# Nanobody loop swaps against a DUF1330 protein

The target was a DUF1330 domain-containing protein from a Rhodospirillaceae bacterium.

Target sequence: MPAYLIADIKKIHDRDLMHEYAMAVAPMMEAAGAKRIGTSAPVEVLEGSWDSRRVVIFEFSDMTALKSFYHSEAYKPLIAMRQKASDTTLAIIEGVD

Starting nanobody, numbered sequentially along the chain: QVQLQESGGGLVQAGGSLKLSCTASGLTNDFYVMGWFRQIARKKREFVASIDSFIGVTNYLDSVKGRFIISRDDAKNTLYLQMNSLKPEDTAVYYCAALVRPSNGRPPSDYDYWGQGTQVTVSS

Structure prediction before any mutation:
Amino acid sequence: MPAYLIADIKKIHDRDLMHEYAMAVAPMMEAAGAKRIGTSAPVEVLEGSWDSRRVVIFEFSDMTALKSFYHSEAYKPLIAMRQKASDTTLAIIEGVD
Amino acid sequence: QVQLQESGGGLVQAGGSLKLSCTASGLTNDFYVMGWFRQIARKKREFVASIDSFIGVTNYLDSVKGRFIISRDDAKNTLYLQMNSLKPEDTAVYYCAALVRPSNGRPPSDYDYWGQGTQVTVSS
């Protein structure tokens, strides 16, 4: 079953640091087999209120692969970098085959 | 082999708008960053804007912030630069560029692939 990492980027405080984060984490996610789903365009709100300016979705082969990436020693320092650079929340959800 | 093709340049009056396009072909899924650079005659090429392909973080030259908007259409492998409130100082050859791999240990001084350039001329 595929698994999805949903990144809700609400605000970026330090765009240079956030860019550095993106450059560092991209090869790690590629090596983990993750695929970005969707576009880099801003979120278009159809109904209700959304604080989010940008939502990014990554597909992993399964929940084990996703959790292994997130909890890896290599990713830990990048979590600190992302949190310093932005107000971003992460959520995960299991998909269907 | 990667190729970048710019379009949308031209002559426009000050205060006007133009939208540049850059279509990528080849190994486009390997791009980590795409950007726009410009070269004013007899000056060094300068950074204008960039967008990463991973989460879409944008960076802008200070003098274009609020006037230029970089965006990307992944389905069409196309990078855009919406240029608003154009000034004569924006007159330059605009280049599309792409970085395939992140620099390990230090920032790259140059992008991996470059387009041929498109002329933007802003008359007063």
């Amino acid at each position: 079953m595929p698994a999805y990492l949903i990144a809700d980027i609400k605000k970026i405080h330090d765009r240079d640091l956030m860019h550095e984060y993106a450059m560092a984490v991209a090869p790690m996610m590629e090596a983990a087999g993750a695929k970005r789903i969707g576009t880099s365009a801003p979120v278009e709100v159809l109904e209700g209120s959304w604080d989010s300016r940008r939502v990014v979705i990554f597909e992993f082969s399964d929940m084990t692969a996703l959790k292994s990436f997130y909890h890896s020693e290599a990713y830990k320092p990048l979590i600190a970098m992302r949190q310093k650079a932005s107000d971003t929340t992460l959520a995960i959800i299991e998909g269907v085959d | 082999q990667v190729q970048l093709q710019e379009s949308g340049g031209g002559l426009v009056q000050a205060g006007g708008s133009l939208k540049l396009s850059c279509t990528a072909s080849g190994l486009t899924n390997d791009f980590y960053v795409m950007g726009w650079f410009r070269q004013i005659a007899r000056k060094k090429r300068e950074f204008v804007a960039s967008i990463d392909s991973f989460i879409g973080v944008t960076n802008y030259l200070d003098s274009v912030k609020g006037r230029f908007i970089i965006s990307r259409d992944d389905a069409k492998n196309t990078l855009y630069l919406q240029m608003n409130s154009l000034k004569p100082e924006d007159t330059a050859v605009y280049y599309c560029a792409a970085l395939v791999r992140p620099s390990n240990g230090r920032p790259p001084s140059d992008y991996d692939y470059w387009g041929q350039g498109t002329q933007v001329t802003v008359s007063s």

All structures and binding changes here were predicted by computation, and none was measured.

## CDR2 and the neighbouring loops

For the first trial, asparagine in place of the binder's Ile55, predicted binding to the target was lower than for the starting design. This CDR2 swap traded a branched hydrocarbon for a polar amide. Neither version had a reliable placement on the target, so no contact could explain the drop.

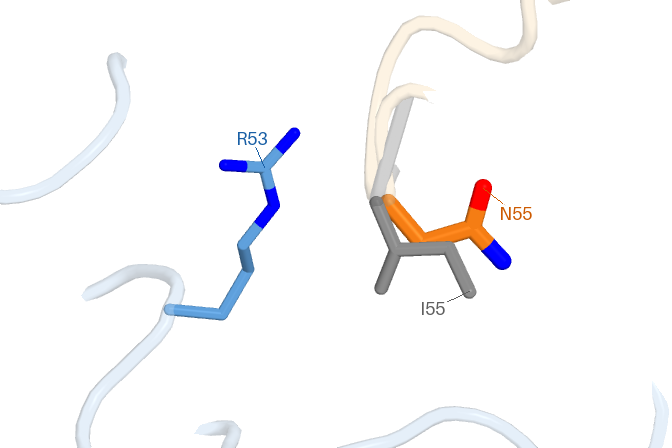
Asparagine in place of Ile55, with the old side chain gray, the new one orange and target Arg53 blue. Each close-up shows one of several predicted models, with close polar atoms joined by dashes; the text counts only contacts that most of the models share.

The next trial examined valine in place of Tyr32 in CDR1, with phenylalanine in place of Ile55 and histidine in place of Val57 in CDR2. Predicted binding was diminished. CDR1 lost a ring and CDR2 became bulkier, but the complex remained too uncertain to say which mattered.

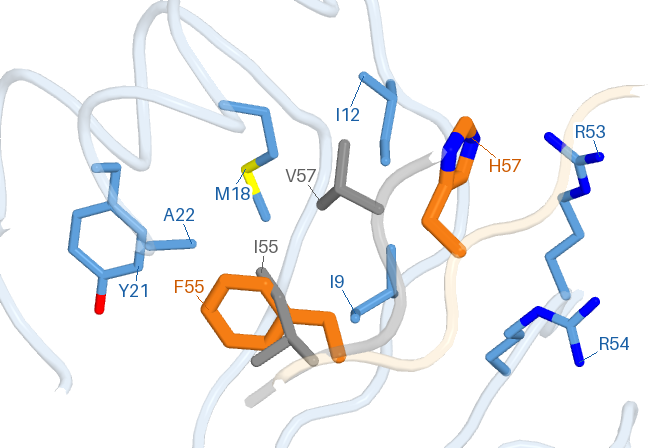
Phenylalanine in place of Ile55 and histidine in place of Val57, with target residues including Met18, Tyr21 and Ala22.

Modelled binding with leucine in place of Phe54, glutamate in place of Ile55 and leucine in place of Val57 worsened. Putting a charge into this greasy stretch of CDR2 may have been costly, though that was only a guess with the swaps combined and no trustworthy pose.

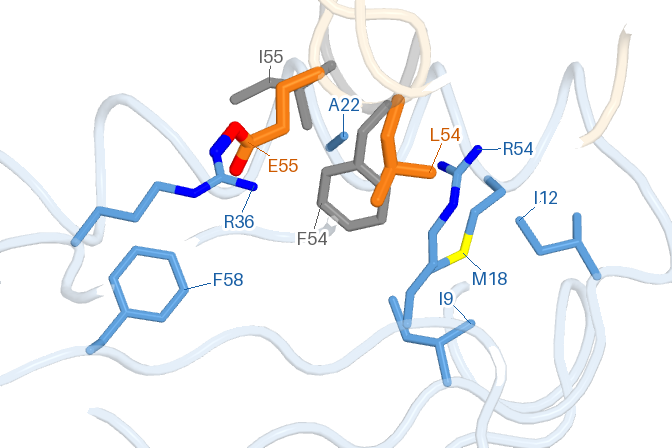
Glutamate in place of Ile55 and leucine in place of Phe54, with target residues including Met18, Arg36 and Phe58.

For phenylalanine in place of Leu99, at the base of CDR3, predicted binding was steady. The larger aromatic side chain did not settle the nanobody into a definite position, and the swap was not kept.

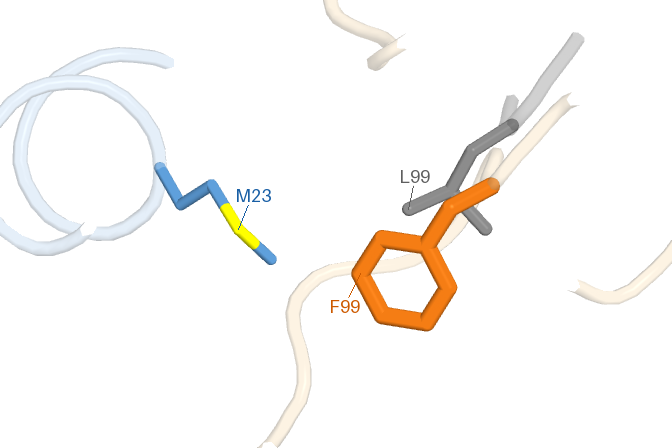
Phenylalanine in place of Leu99, with target Met23.

Next, glutamate in place of Asn59 was examined. Computed binding was essentially unaffected. This time a contact could be described: the new CDR2 carboxylate lay against target Arg15 and formed a salt bridge with it. Such pairs often barely repay the cost of shedding water, which may have been the case here. Asn59 stayed.

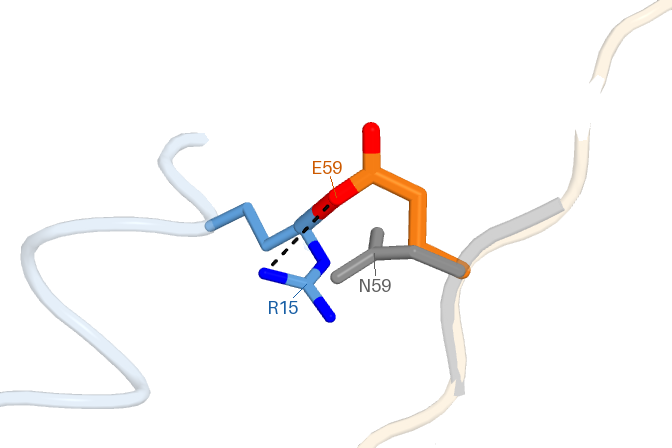
Glutamate in place of Asn59, with target Arg15.

Predicted binding with proline in place of Val33, threonine in place of Ser53, valine in place of Ile55 and alanine in place of Gly56 worsened. Adding proline to CDR1 and removing glycine from CDR2 could both have restricted the backbone, but there were no dependable contacts to check. The starting nanobody remained the best design so far.

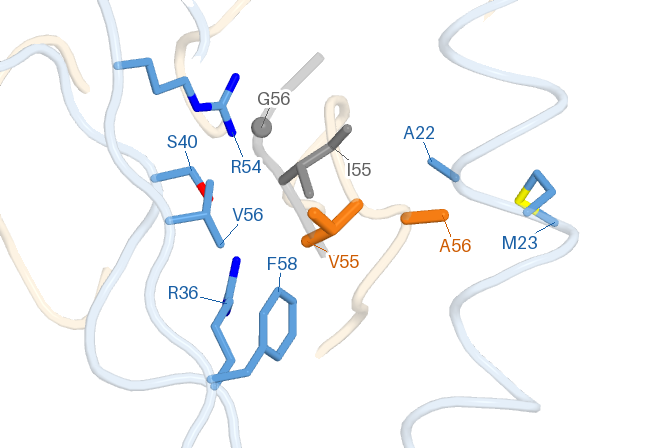
Valine in place of Ile55 and alanine in place of Gly56, with target residues including Ala22, Ser40 and Val56.

## The target's helical face, from Arg15 to Glu30

For tryptophan in place of the binder's Asp30, glutamine in place of Thr58 and leucine in place of Asn104, predicted binding was far higher. Each loop now had a defined foothold. In CDR1, Trp30 rested on target Ala26, Met29 and Glu30. Toward the other end of that helical stretch, Gln58 in CDR2 made a backbone hydrogen bond to target Arg15, and Leu104 in CDR3 lay against target Asp16 and His19.

An indole is a natural partner for alanine and methionine, but the swaps came together, so none could take the credit alone. All three were carried forward.

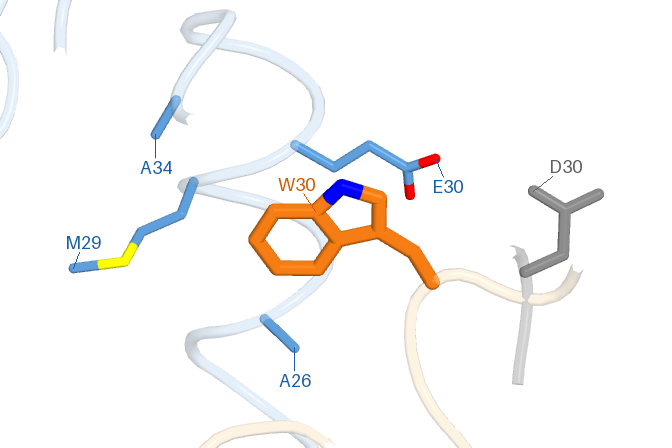
Tryptophan in place of Asp30, with target Ala26, Met29, Glu30 and Ala34.

On that background, tyrosine in place of Gly105 was examined. Modelled binding was enhanced by it. The CDR3 glycine had made no consistent contact, whereas tyrosine set its ring against target His19 and hydrogen-bonded to target Asp16. A ring with a polar tip seemed well suited to these neighbours on the helix.

Elsewhere, the binder's Trp30 gained a hydrogen bond to the backbone of target Ala34, while its Leu104 came off target Asp16. This became the best design so far.

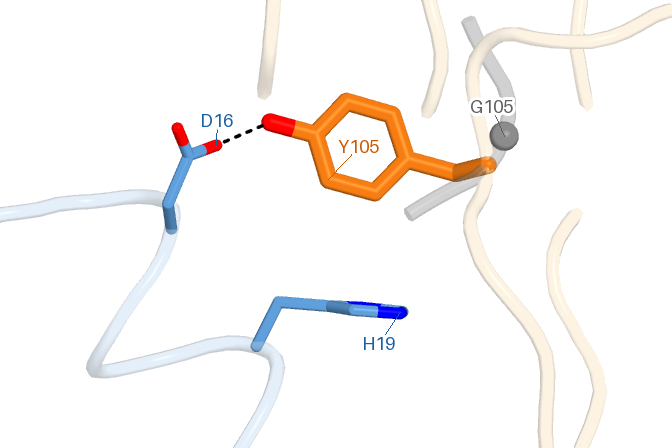
Tyrosine in place of Gly105, with target Asp16 and His19.

## CDR2 between the target's helix and strands

Computed binding with glutamate in place of Ser53 worsened. The serine had made a backbone hydrogen bond to target Arg36, and glutamate kept it while adding a salt bridge to the same arginine.

CDR1 shifted as well. Trp30 lost its contacts with target Ala26, Met29 and Ala34, while Tyr32 settled on target Met23 and Ala26, and Val33 on that same methionine. This mix of gains and losses did not clearly explain the result, but an attractive charge pair had not been enough. The swap was dropped.

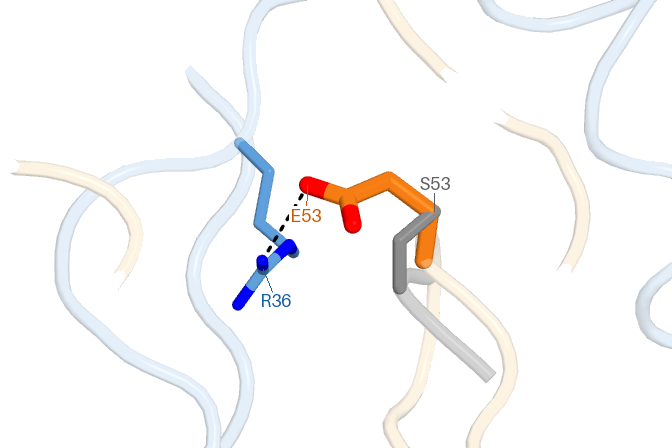
Glutamate in place of Ser53, with target Arg36.

For leucine in place of Ser53, tyrosine in place of Phe54 and tryptophan in place of Tyr105, predicted binding was far lower. Phe54 had occupied a hydrophobic patch formed by target Ala22, Val25, Ala26, Met29 and Phe58. Tyrosine kept only Ala26 and Phe58 of that patch and reached target Glu30 with a hydrogen bond, suggesting that its hydroxyl drew the ring toward more polar surroundings.

Leu53 preserved the backbone bond to target Arg36, and Trp105 stayed on target His19 but lost the bond to Asp16. In CDR1, Tyr32 engaged the helix as Trp30 withdrew. The damage could not be assigned to one swap, and none was kept.

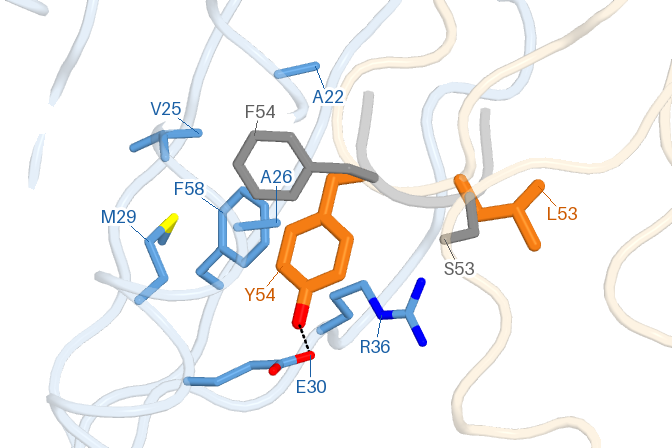
Tyrosine in place of Phe54 and leucine in place of Ser53, with target residues including Met29, Glu30, Arg36 and Phe58.

Another trial examined tyrosine in place of both Asp52 and Phe54, alanine in place of Pro102 and asparagine in place of Arg106. Expected binding was greatly diminished, and the nanobody no longer had a credible placement. Beforehand, Asp52 had made no lasting contact, and in CDR3 Pro102 and Arg106 had only grazed target Met23 and Asp16, respectively. That made the well-packed Phe54 the most suspicious loss, although the other swaps could have altered loop shape.

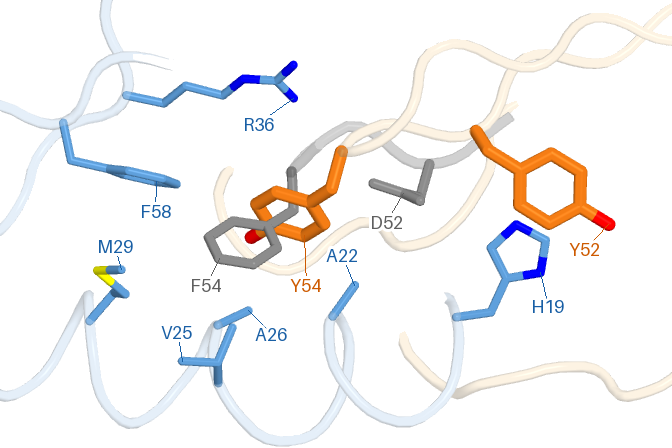
Tyrosine in place of both Phe54 and Asp52, with target residues including His19, Val25, Met29 and Phe58.

Predicted binding with tyrosine in place of Phe31, asparagine in place of Asp52, leucine in place of Phe54 and glutamine in place of Gly56 worsened. Phe31 had covered target Ala22, Met23 and Ala26, whereas tyrosine sat farther along on Ala26, Pro27 and Glu30, hydrogen-bonding to the glutamate. Asn52 only brushed the helix, and the smaller Leu54 fell short of target Val25 and Met29.

Gln56 pressed against target Ser40 and Arg54, which glycine had hardly reached, and made hydrogen bonds involving backbone atoms with target Arg54 and Val55. Meanwhile, the binder's Ser53 lost its bond to target Arg36, and its Ile55 left target Val56. The new polar contacts apparently did not make up for a less well-seated CDR2, and the set was discarded.

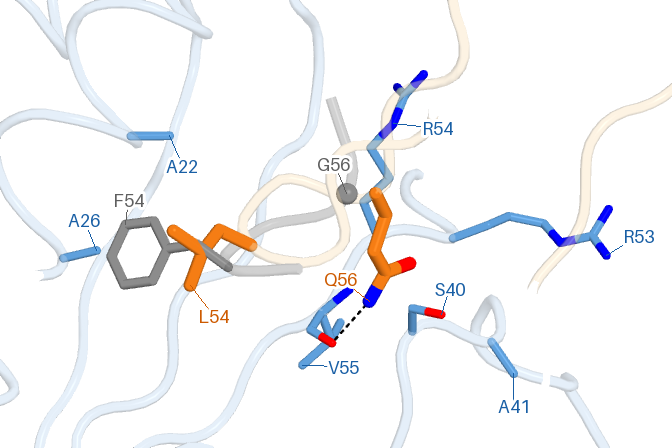
Leucine in place of Phe54 and glutamine in place of Gly56, with target residues including Ala22, Ala26, Ser40 and Arg54.

## CDR1 and CDR3 along the helix

For methionine in place of Leu99, modelled binding was steady. Leucine had not consistently reached the target, and the longer, more flexible methionine only skimmed target His19. Like the earlier phenylalanine result, this suggested a peripheral position tolerant of different hydrophobic side chains. The best design so far was unchanged.

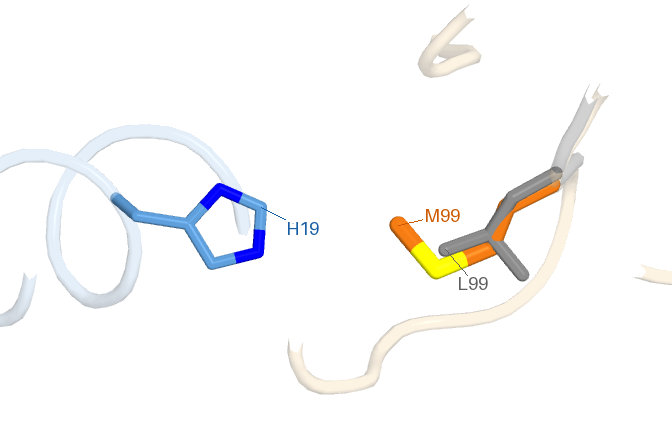
Methionine in place of Leu99, with target His19.

The following trial examined aspartate in place of Trp30, asparagine in place of Ser53, methionine in place of Leu99 and serine in place of Leu104. Predicted binding was enhanced. Restoring Asp30 gave up all of the tryptophan's contacts, and neighbouring Phe31 also left the helix. Tyr32 took over for CDR1, lying on target Met23 and Ala26 and hydrogen-bonding to target Glu30.

Asn53 retained the backbone bond to target Arg36, and Met99 made no regular contact. Ser104 lightly touched target His19, replacing a leucine that by then had no stable partner. The contacts did not single out a cause, since Tyr32 had moved similarly in trials that fared worse. They did show that Trp30 was dispensable in this combination, which became the best design so far.

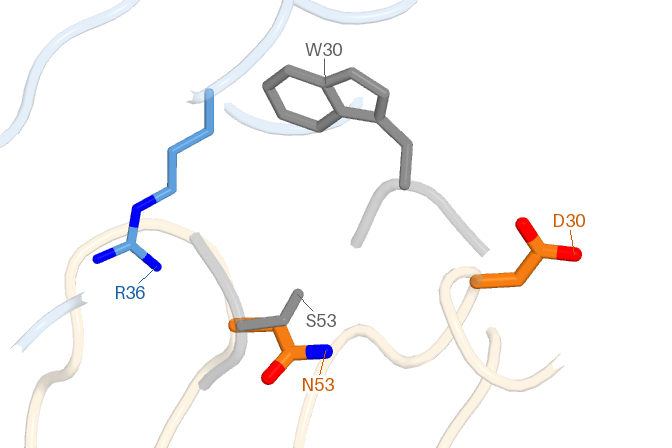
Aspartate in place of Trp30 and asparagine in place of Ser53, with target Arg36.

Computed binding with aspartate in place of Pro102, asparagine in place of Ser103, threonine in place of Ser104 and histidine in place of Arg106 worsened sharply. In the best design so far, Pro102 rested on target Met23, Ser103 made a backbone hydrogen bond to target His19, and Arg106 formed a salt bridge with target Asp16.

The variant could not be placed with confidence and was dropped. Aspartate removed proline's rigidity and nonpolar surface, and a mostly neutral histidine is a poor stand-in for arginine, so either could have loosened CDR3.

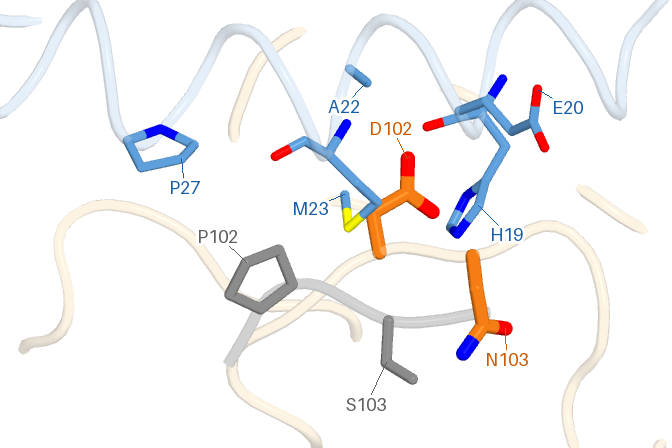
Aspartate in place of Pro102 and asparagine in place of Ser103, with target residues including His19, Glu20 and Met23.

For proline in place of Tyr105, predicted binding was steady. Proline kept the packing against target His19 but gave up tyrosine's contacts with target Asp16, including the hydrogen bond. In exchange, the binder's Val33 and Val57 closed in on target His19, and its Asn59 on target Arg15. These gains may have offset the loss. Covering the histidine, which glycine had not done, looked like the feature that tyrosine and proline shared. Tyr105 was retained.

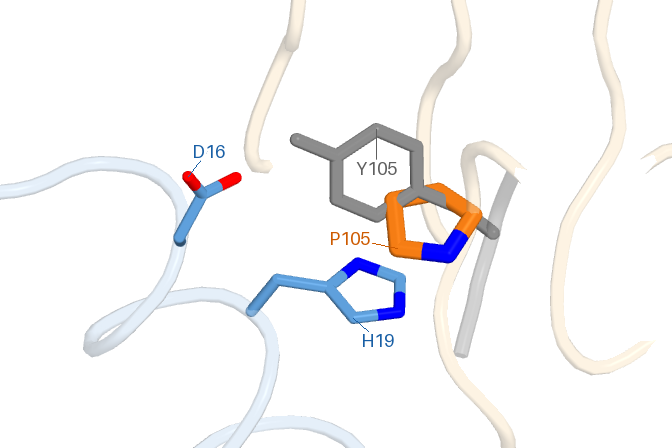
Proline in place of Tyr105, with target Asp16 and His19.

## The tip of CDR2

Then tyrosine in place of Asn53, asparagine in place of Ile55, glutamate in place of Gly56 and asparagine in place of Arg106 were examined. Modelled binding was greatly diminished, with no reliable pose left.

Ile55 had nestled among target Met18, Tyr21, Ala22 and Val56, nonpolar surroundings that would offer an amide little. Asparagine alone at this position had also hurt in the first trial, making it a likely contributor. However, this variant also added bulk near target Arg36, replaced a glycine beside target Ser40 and Arg54, and removed the charge paired with target Asp16. It was not kept.

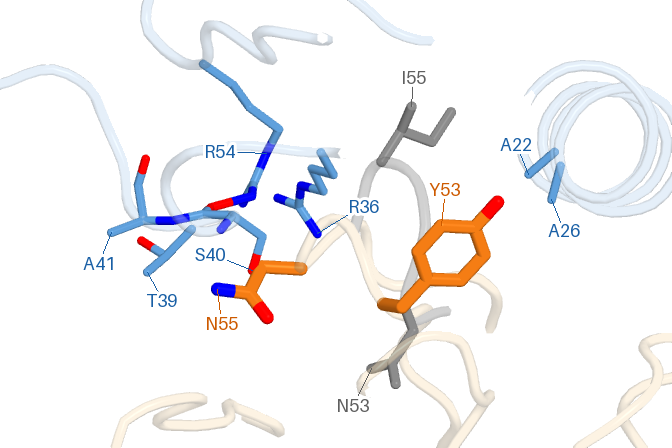
Asparagine in place of Ile55 and tyrosine in place of Asn53, with target residues including Ala22, Arg36, Ser40 and Arg54.

Predicted binding with histidine in place of Phe54 worsened greatly. Phenylalanine had fitted against target Val25, Ala26, Met29 and Phe58, and this swap alone left the complex without a convincing arrangement. Histidine is aromatic too, but smaller and much more polar, so the patch probably needed hydrophobic bulk as well as a flat ring. That reading also fitted the earlier combinations containing the more polar tyrosine or the smaller leucine.

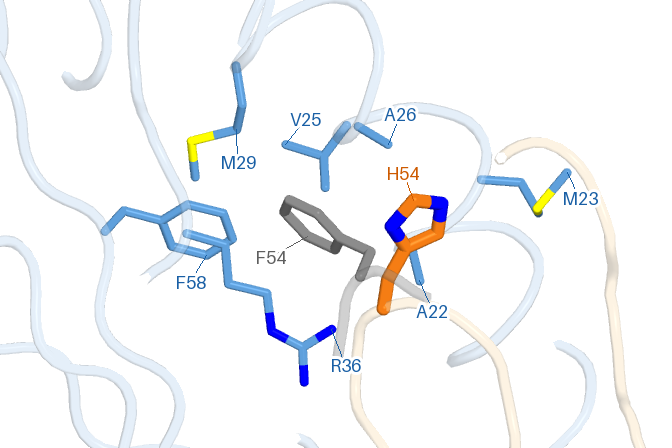
Histidine in place of Phe54, with target residues including Val25, Ala26, Met29 and Phe58.

## The whole interface

The best design overall was: QVQLQESGGGLVQAGGSLKLSCTASGLTNDFYVMGWFRQIARKKREFVASIDNFIGVQNYLDSVKGRFIISRDDAKNTLYLQMNSLKPEDTAVYYCAAMVRPSSYRPPSDYDYWGQGTQVTVSS

It carried asparagine in place of Ser53, glutamine in place of Thr58, methionine in place of Leu99, serine in place of Asn104 and tyrosine in place of Gly105. Its predicted binding was far better than that of the starting nanobody, though the modelled interface was only moderately certain.

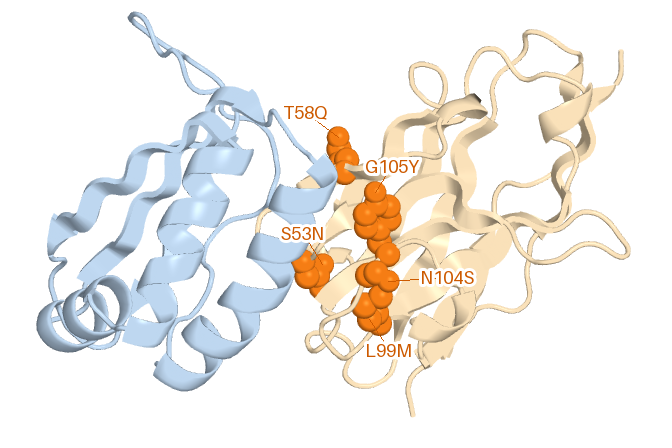
The final complex, with the target pale blue, the binder pale orange and the side chains that differ from the start as orange spheres.

The predictions favored a hydrophobic CDR2 tip lodged between the target's helix and strands. That meant phenylalanine at binder position 54, isoleucine at 55 and, beside them, Val57 on target Met18. Binder positions 53 and 58 flanked the tip with backbone hydrogen bonds to target Arg36 and Arg15, and the better designs had a compact, neutral serine or asparagine at 53.

Along the helix, the favored design covered target Met23 with Tyr32, Val33 and Pro102, with the tyrosine also bonding to target Glu30. It met target His19 with a backbone bond from Ser103 and a ring at position 105, where tyrosine and proline did about equally well. Tyr105 and the positive Arg106 paired with target Asp16. Binder position 99 was forgiving, and position 30 did not need to touch the target.

The predictions argued most clearly against polar or smaller side chains at binder positions 54 and 55. They also disfavored glutamate at 53 and, on the weaker evidence of combined swaps, replacing Gly56 or rewriting Pro102 and Arg106. An added salt bridge to a target arginine was never enough by itself to improve predicted binding.